The target was an ArsR family transcriptional regulator from the TACK group.

Target sequence: MDLEDILSSSCRRKIIKYLAENGPTNIMQLILGIRGKYPQTNAELQILQKEDIILDQHTGRMRIIRLNKENPNTNLVLQALKLLNSGKNKNKLQK

Starting nanobody, numbered sequentially along the chain: EVQLVESGGGLVQAGGSLRLSCVASGISIAGSILAWYRQPPGNERDWVATILGGHLPYADSVKGRFTVSRDNAKNTLYLQMNSLEPEDTATYYCWDYRANIWGQGTLVTVSS

Predicted starting complex, target first:
Amino acid sequence: MDLEDILSSSCRRKIIKYLAENGPTNIMQLILGIRGKYPQTNAELQILQKEDIILDQHTGRMRIIRLNKENPNTNLVLQALKLLNSGKNKNKLQK
Amino acid sequence: EVQLVESGGGLVQAGGSLRLSCVASGISIAGSILAWYRQPPGNERDWVATILGGHLPYADSVKGRFTVSRDNAKNTLYLQMNSLEPEDTATYYCWDYRANIWGQGTLVTVSS
């Protein structure tokens, strides 16, 4: 998936933003934090895991979700998301 | 074949400056998403700076000291590093998003 496609889903953007702000997070805390639903959130997490943007770790009965900061695509997605949220549209238009 | 080649690394005293170059071939850097990373000895690769459209985000540790630029005519990405500190010692890599490739890296050593 291209950067544009990864960022096209409101649910994926909410997941990425939440993890960036809160760090590693239990799946239930993530769902509550983004005001999501388990089936939709889980489907989007599978997509993000396939793209190596997140790590989905099962430890006993806990399921921990975290950003994969080893992948340069994850850092790029974070930078792009910050630009979309910061209102730096003036800087985009300078070119 | 897409290729990125870094150069300009070397030994410099703390407080000094260096300018790194990343020459691209097989792709045009005009309109490309490109980044600088660095890997300190014995540590993981860390993000330094990115060219993302009209934006130039920097890592907090280098803001105000490092400047990214490009010369489309020379197909070259630059990293100007000022006020260098021993903690900036690393191998510096450029990375292209579209091709998902890295250069070979250029070593920067900052002595105290």
């Amino acid at each position: 998936m291209d950067l544009e496609d990864i960022l096209s889903s409101s649910c994926r953007r909410k997941i990425i933003k939440y993890l960036a702000e809160n760090g590693p997070t239990n799946i239930m805390q993530l769902i509550l934090g983004i005001r999501g639903k388990y089936p939709q959130t889980n489907a989007e997490l599978q997509i993000l895991q396939k793209e190596d943007i997140i790590l989905d770790q099962h430890t006993g009965r806990m399921r921990i979700i975290r950003l994969n900061k080893e992948n340069p695509n994850t850092n790029l997605v974070l930078q792009a998301l910050k630009l979309l949220n910061s209102g730096k549209n003036k800087n985009k238009l300078q070119k | 074949e897409v290729q990125l080649v870094e150069s300009g690394g070397g030994l410099v005293q703390a407080g000094g400056s260096l300018r790194l170059s990343c020459v691209a071939s097989g792709i045009s850097i005009a309109g490309s998403i490109l980044a600088w990373y660095r890997q300190p000895p014995g540590n993981e690769r860390d993000w330094v700076a990115t060219i993302l459209g009209g934006h130039l985000p920097y890592a907090d540790s280098v803001k105000g000291r490092f400047t990214v630029s490009r010369d489309n005519a020379k197909n070259t990405l630059y990293l100007q590093m000022n006020s260098l500190e021993p903690e900036d010692t690393a191998t510096y890599y450029c990375w292209d998003y579209r091709a998902n490739i890295w250069g070979q890296g250029t070593l920067v050593t900052v002595s105290s």

All structures and binding outcomes described here were computed rather than measured.

## Design 1: I33A and L52M

With the binder edits I33A in CDR1 and L52M in CDR2, the design ranked far worse than the starting nanobody. I33 had rested against target L76, and L52 against target L76, Q79, A80 and L83. Both edits altered the fit to this largely hydrophobic helix face, but no reliable complex emerged, and their effects could not be separated.

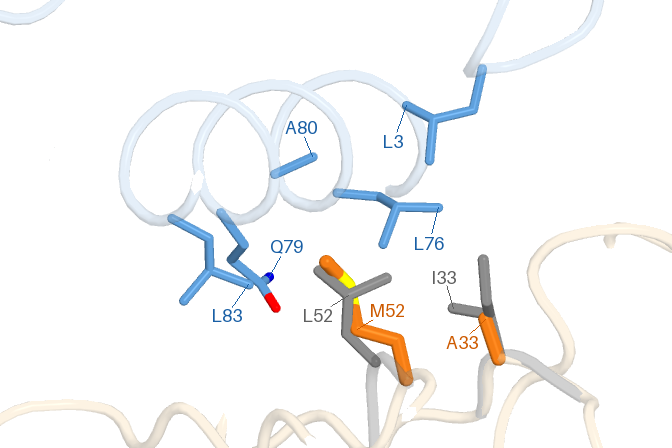
I33A and L52M laid onto the earlier pose, with old side chains gray, new ones orange, and target L3, L76, Q79, A80 and L83 blue. Here and below, any dashes link polar atoms that lie close in one sampled model; the description keeps to bonds found in a majority of the models.

## Design 2: T50I

The CDR2 edit T50I was predicted to weaken binding greatly. T50 had both touched and hydrogen-bonded to target Q79. Isoleucine is bulkier and lacks the hydroxyl, so a lost bond or crowding may have been responsible, although the variant's placement was uncertain.

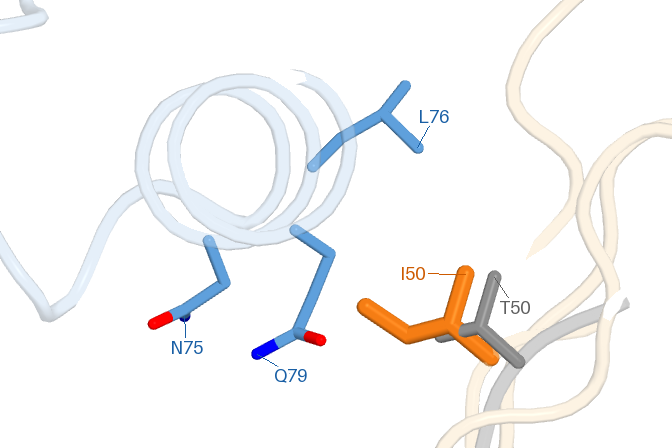
T50I beside target N75, L76 and Q79.

## Design 3: Y97H

Y97H, in CDR3, was predicted to be neutral and was not kept. The tyrosine had hydrogen-bonded to the backbone of target L3 and lain against L3, N73 and L76. Histidine retained the L76 contact and bonded to N73, which perhaps compensated for losing L3.

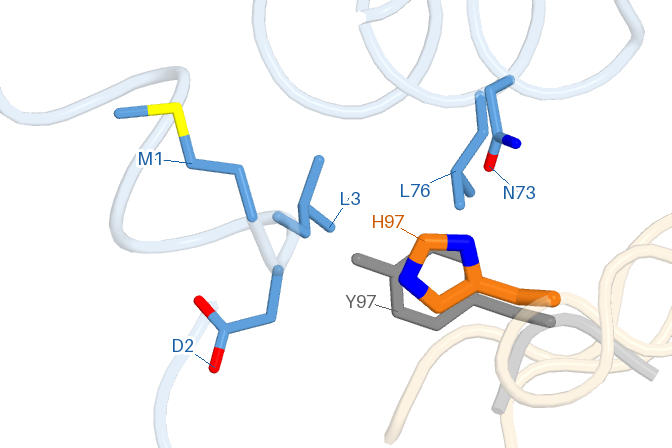
Y97H with target M1, D2, L3, N73 and L76.

## Design 4: G54S and Y97F

The pair G54S and Y97F came out behind in the prediction. G54, in CDR2, had only grazed target N91, while phenylalanine lacked the hydroxyl for Y97's bond to the target L3 backbone. Without a dependable model of the complex, either edit could have been the cause.

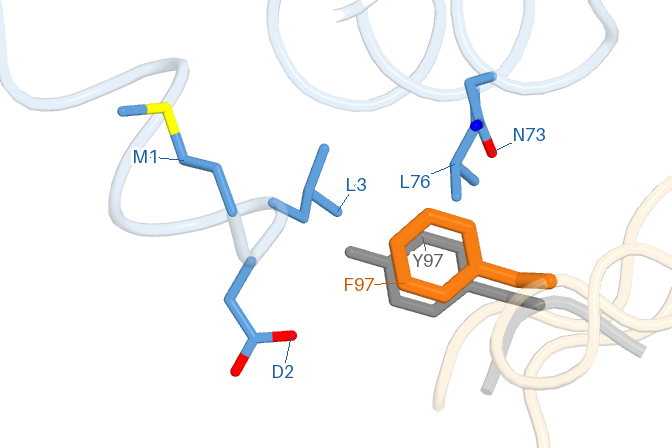
Y97F near target M1, D2, L3, N73 and L76.

## Design 5: L52E and Y97R

Together, L52E and Y97R were predicted to be strongly deleterious. Both put charges where uncharged side chains had met target leucines, including L76. The cost of burying charge offered a plausible explanation, but no bound arrangement was modelled with confidence.

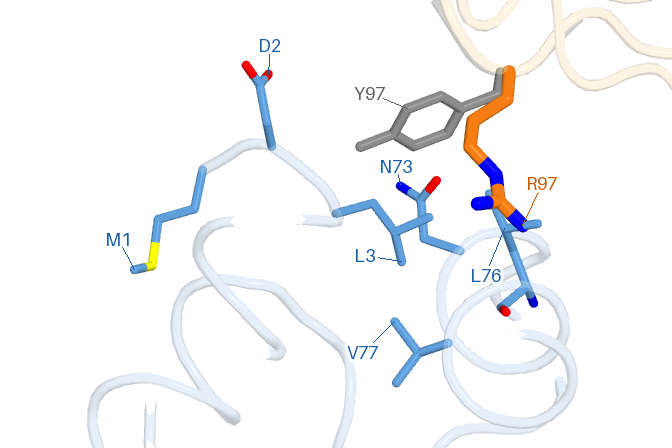
Y97R laid onto the earlier pose, with target M1, D2, L3, N73, L76 and V77.

## Design 6: L52Y and Y97F

The design carrying L52Y and Y97F was predicted to bind much more weakly, and it could not be placed reliably. A rigid ring may have fitted poorly where L52 had met target A80 and its neighbours, and the side-chain bond to target L3 was again impossible.

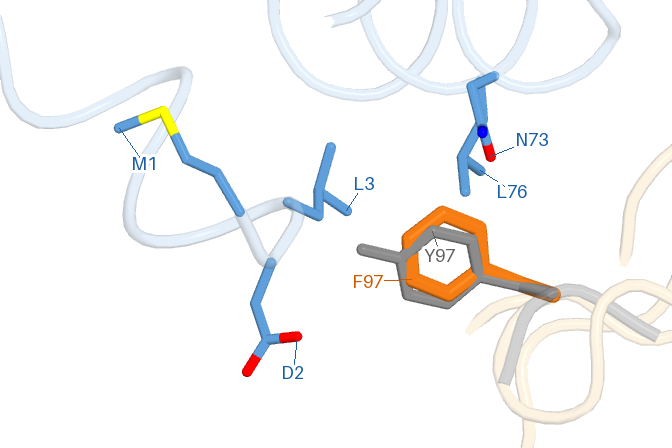
Y97F overlaid on the earlier pose, beside target M1, D2, L3, N73 and L76.

## Design 7: I33V and Y97F

I33V combined with Y97F ranked far worse. Valine shortened a side chain that had reached target L76, and the binding geometry was left unresolved. All three designs containing Y97F had fallen behind, which cast suspicion on that edit without isolating it.

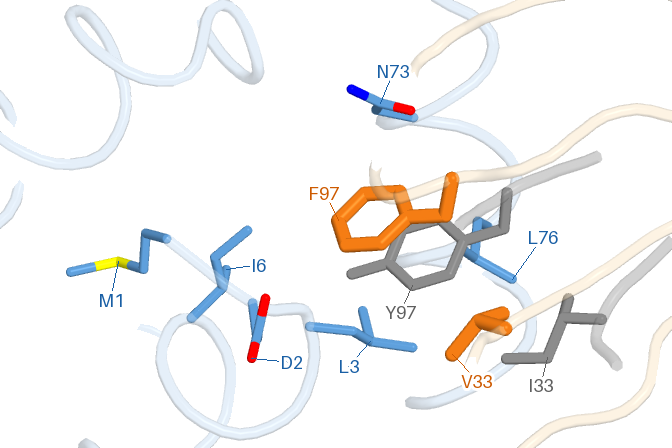
I33V and Y97F with target M1, D2, L3, I6, N73 and L76.

## Design 8: S28T and Y97K

S28T and Y97K left the ranking essentially unchanged, and neither was retained. Binder position 28, in CDR1, made no lasting contact before or after. Like histidine, K97 hydrogen-bonded to target N73 and touched L76, suggesting that a ring was dispensable in this background if those contacts formed.

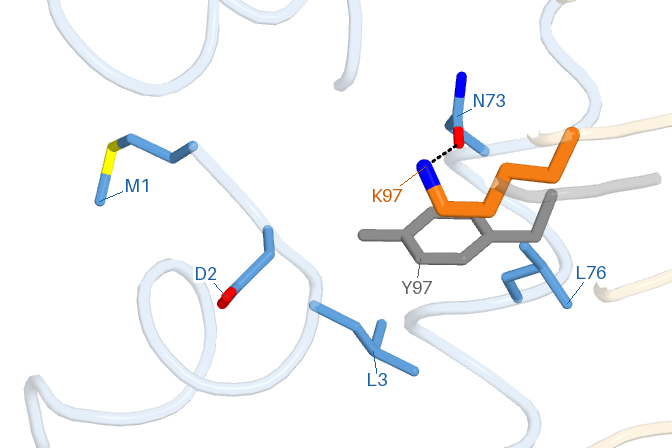
Y97K beside target M1, D2, L3, N73 and L76.

## Design 9: G54A and Y97V

The prediction put G54A with Y97V far behind the starting nanobody, still the current lead. G54 had scarcely met the target, whereas Y97 had spanned target L3, N73 and L76. Short, nonpolar valine probably could not replace it, though there was no trustworthy structure to confirm this.

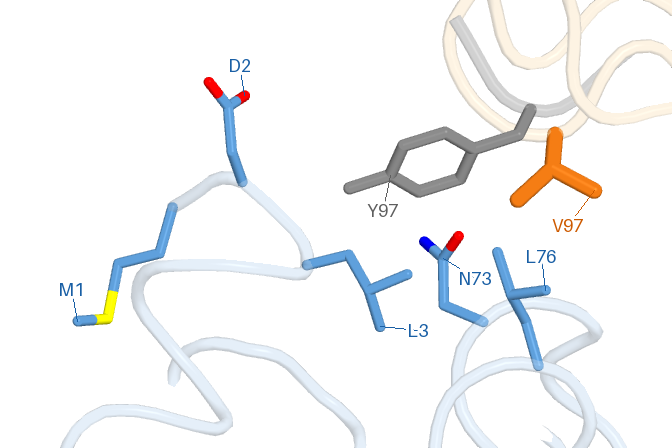
Y97V laid onto the earlier pose, with target M1, D2, L3, N73 and L76.

## Design 10: L52M and P57F

The CDR2 edits L52M and P57F were predicted to strengthen binding, and the design became the current lead. M52 kept leucine's contacts with target Q79 and A80 but gave up L76 and L83. F57 reached target L83 as well as Q79, which proline had already touched. The larger ring may have covered the helix more fully while flexible methionine accommodated it, but the gain could be assigned only to the pair.

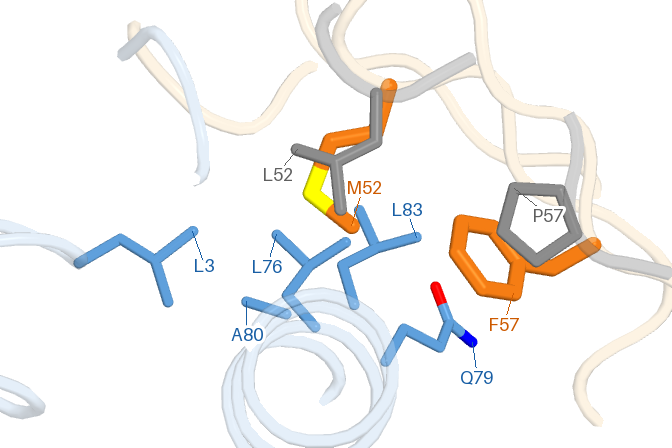
L52M and P57F with target L3, L76, Q79, A80 and L83.

## Design 11: T50R and F57L

Adding T50R and F57L gave a design that ranked far worse than the current lead. A long, charged side chain replaced the small hydrogen-bonding partner of target Q79, and leucine replaced the ring against target Q79 and L83. Crowding or reduced coverage could have contributed, but the complex was too uncertain to tell.

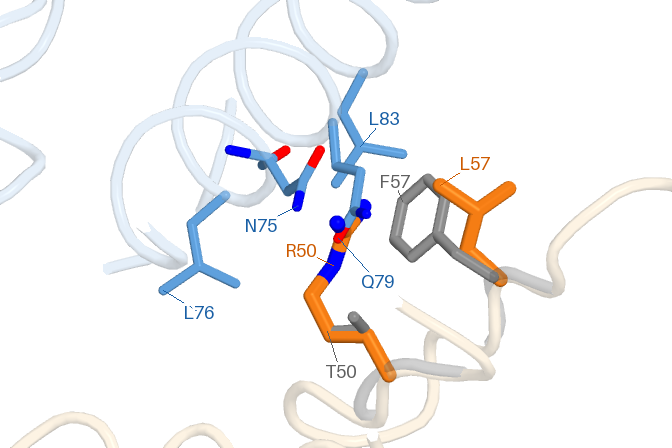
T50R and F57L overlaid on the earlier pose, near target N75, L76, Q79 and L83.

## Design 12: N100A

With N100A in CDR3, the nanobody was predicted to bind much more tightly and became the current lead. N100 had made no steady contact, and A100 only brushed target N73. Elsewhere, binder I33 gained contact with target L3, and binder T50 and M52 with target L76. Binder Y37 lost its hydrogen bond to target N75, while binder W47 and W95 lost contact with target N75 and L76, respectively. Alanine's own contact did not explain so large a gain, which may have come from this repacking.

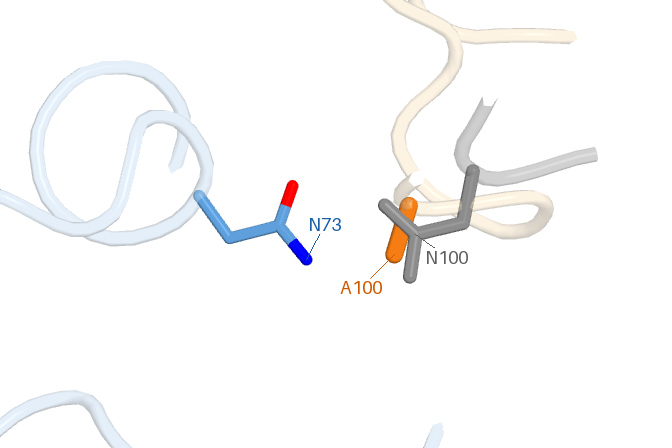
N100A beside target N73.

## Design 13: Y97Q

Y97Q was predicted to be highly deleterious. In the current lead, Y97 hydrogen-bonded to the target M1 backbone, contacted target D2, L3, N73 and L76, and bonded to N73 through its own backbone. Glutamine kept only L76, and the binder shifted. Binder I33 and T50 lost their new contacts and W95 its bond to target N73, although Y37 and W95 regained their earlier contacts. Polarity alone thus seemed insufficient at position 97.

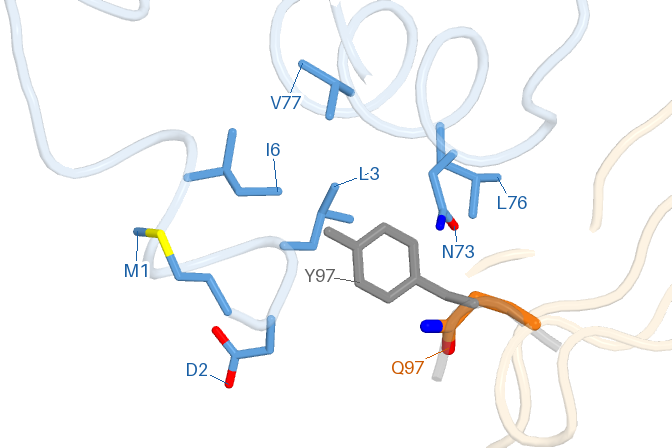
Y97Q with target M1, D2, L3, I6, N73, L76 and V77.

## Design 14: I33A and H55Y

I33A with the CDR2 edit H55Y came out ahead in the prediction, and both were carried forward. A33 still touched target L76 but no longer L3. Where H55 had met only target L83, Y55 also lay against K88 and K92, whose long aliphatic segments suit an aromatic ring. This may have outweighed the lost contact, though neither edit was tested alone. The design now contained both edits of design 1, so their effect evidently depended on the surrounding sequence.

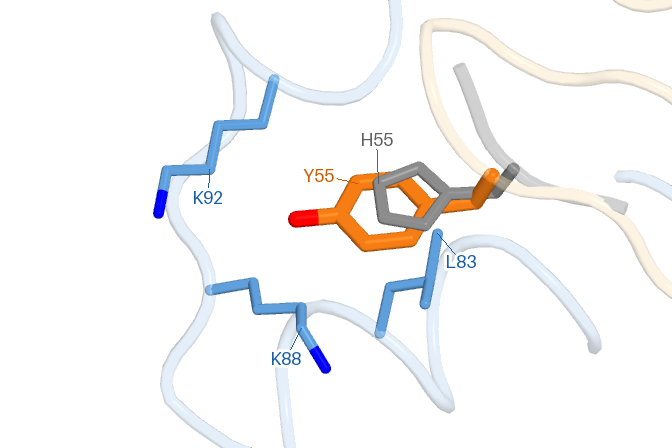
H55Y beside target L83, K88 and K92.

## Design 15: G54A

On its own, G54A ranked level with the current lead and was not adopted. Glycine had formed backbone-to-backbone hydrogen bonds with target K92 and K95, whereas alanine held no persistent contact. These bonds near the end of the target chain therefore appeared to contribute little.

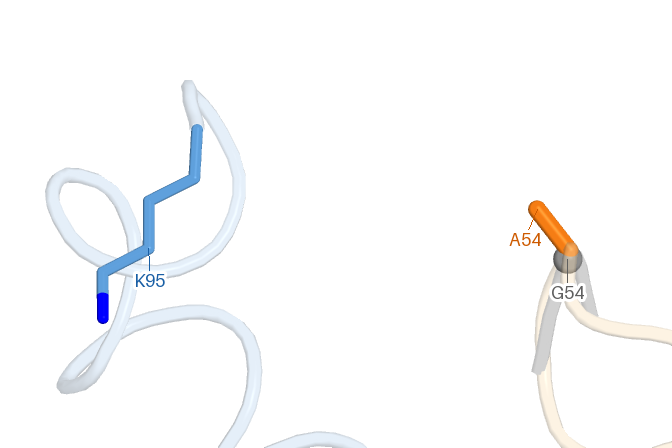
G54A near target K95.

## Design 16: F57Y

F57Y was predicted to weaken binding sharply. F57 had rested on target Q79 and L83, and the variant found no convincing placement. The added hydroxyl may have been crowded or buried without a partner.

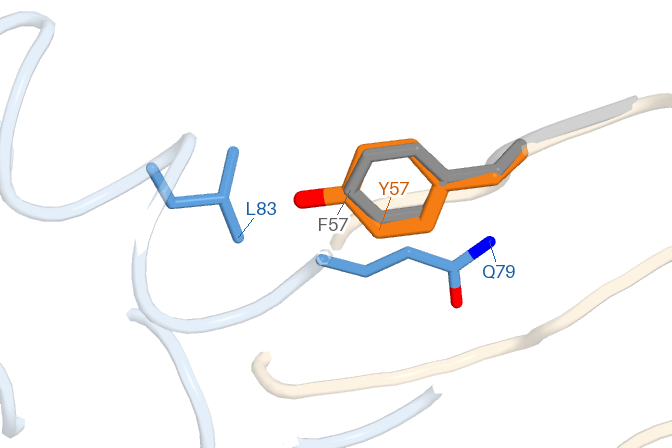
F57Y laid onto the earlier pose, with target Q79 and L83.

## The final design and the target's preferences

Design 14 was the best overall and ranked far better than the start, carrying I33A, L52M, H55Y, P57F and N100A.

Final sequence: EVQLVESGGGLVQAGGSLRLSCVASGISIAGSALAWYRQPPGNERDWVATIMGGYLFYADSVKGRFTVSRDNAKNTLYLQMNSLEPEDTATYYCWDYRAAIWGQGTLVTVSS

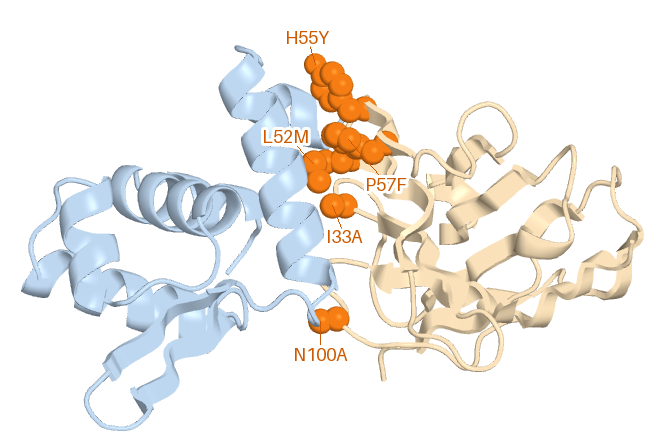
The final complex, with the target pale blue, the binder pale orange and side chains that differ from the start as orange spheres.

In the confidently modelled final interface, binder A33, W47, T50, M52, Y55 and F57 covered the target helix face of L76, Q79, A80 and L83. Binder Y37, W95 and W102 gathered around target P72, while binder Y97 linked the target's N-terminus to N73 and L76, and binder R98 formed a salt bridge with target D2.

The predictions favored a binder with a small hydrogen-bonding residue at 50, an aliphatic side chain at 52 and phenylalanine at 57, together with tyrosine at 55 paired with alanine at 33. Alanine at 100 gave the clearest gain from a single edit. Position 97 was best left as tyrosine, although histidine and lysine, which also combined packing with a hydrogen bond, were tolerated in the starting background. Positions 28 and 54 each accepted a small change. The predictions argued directly against T50I, F57Y and Y97Q. Less certainly, because they were tried only alongside other edits, they disfavored valine at 33, arginine at 50, glutamate or tyrosine at 52, leucine at 57, and phenylalanine, valine or arginine at 97.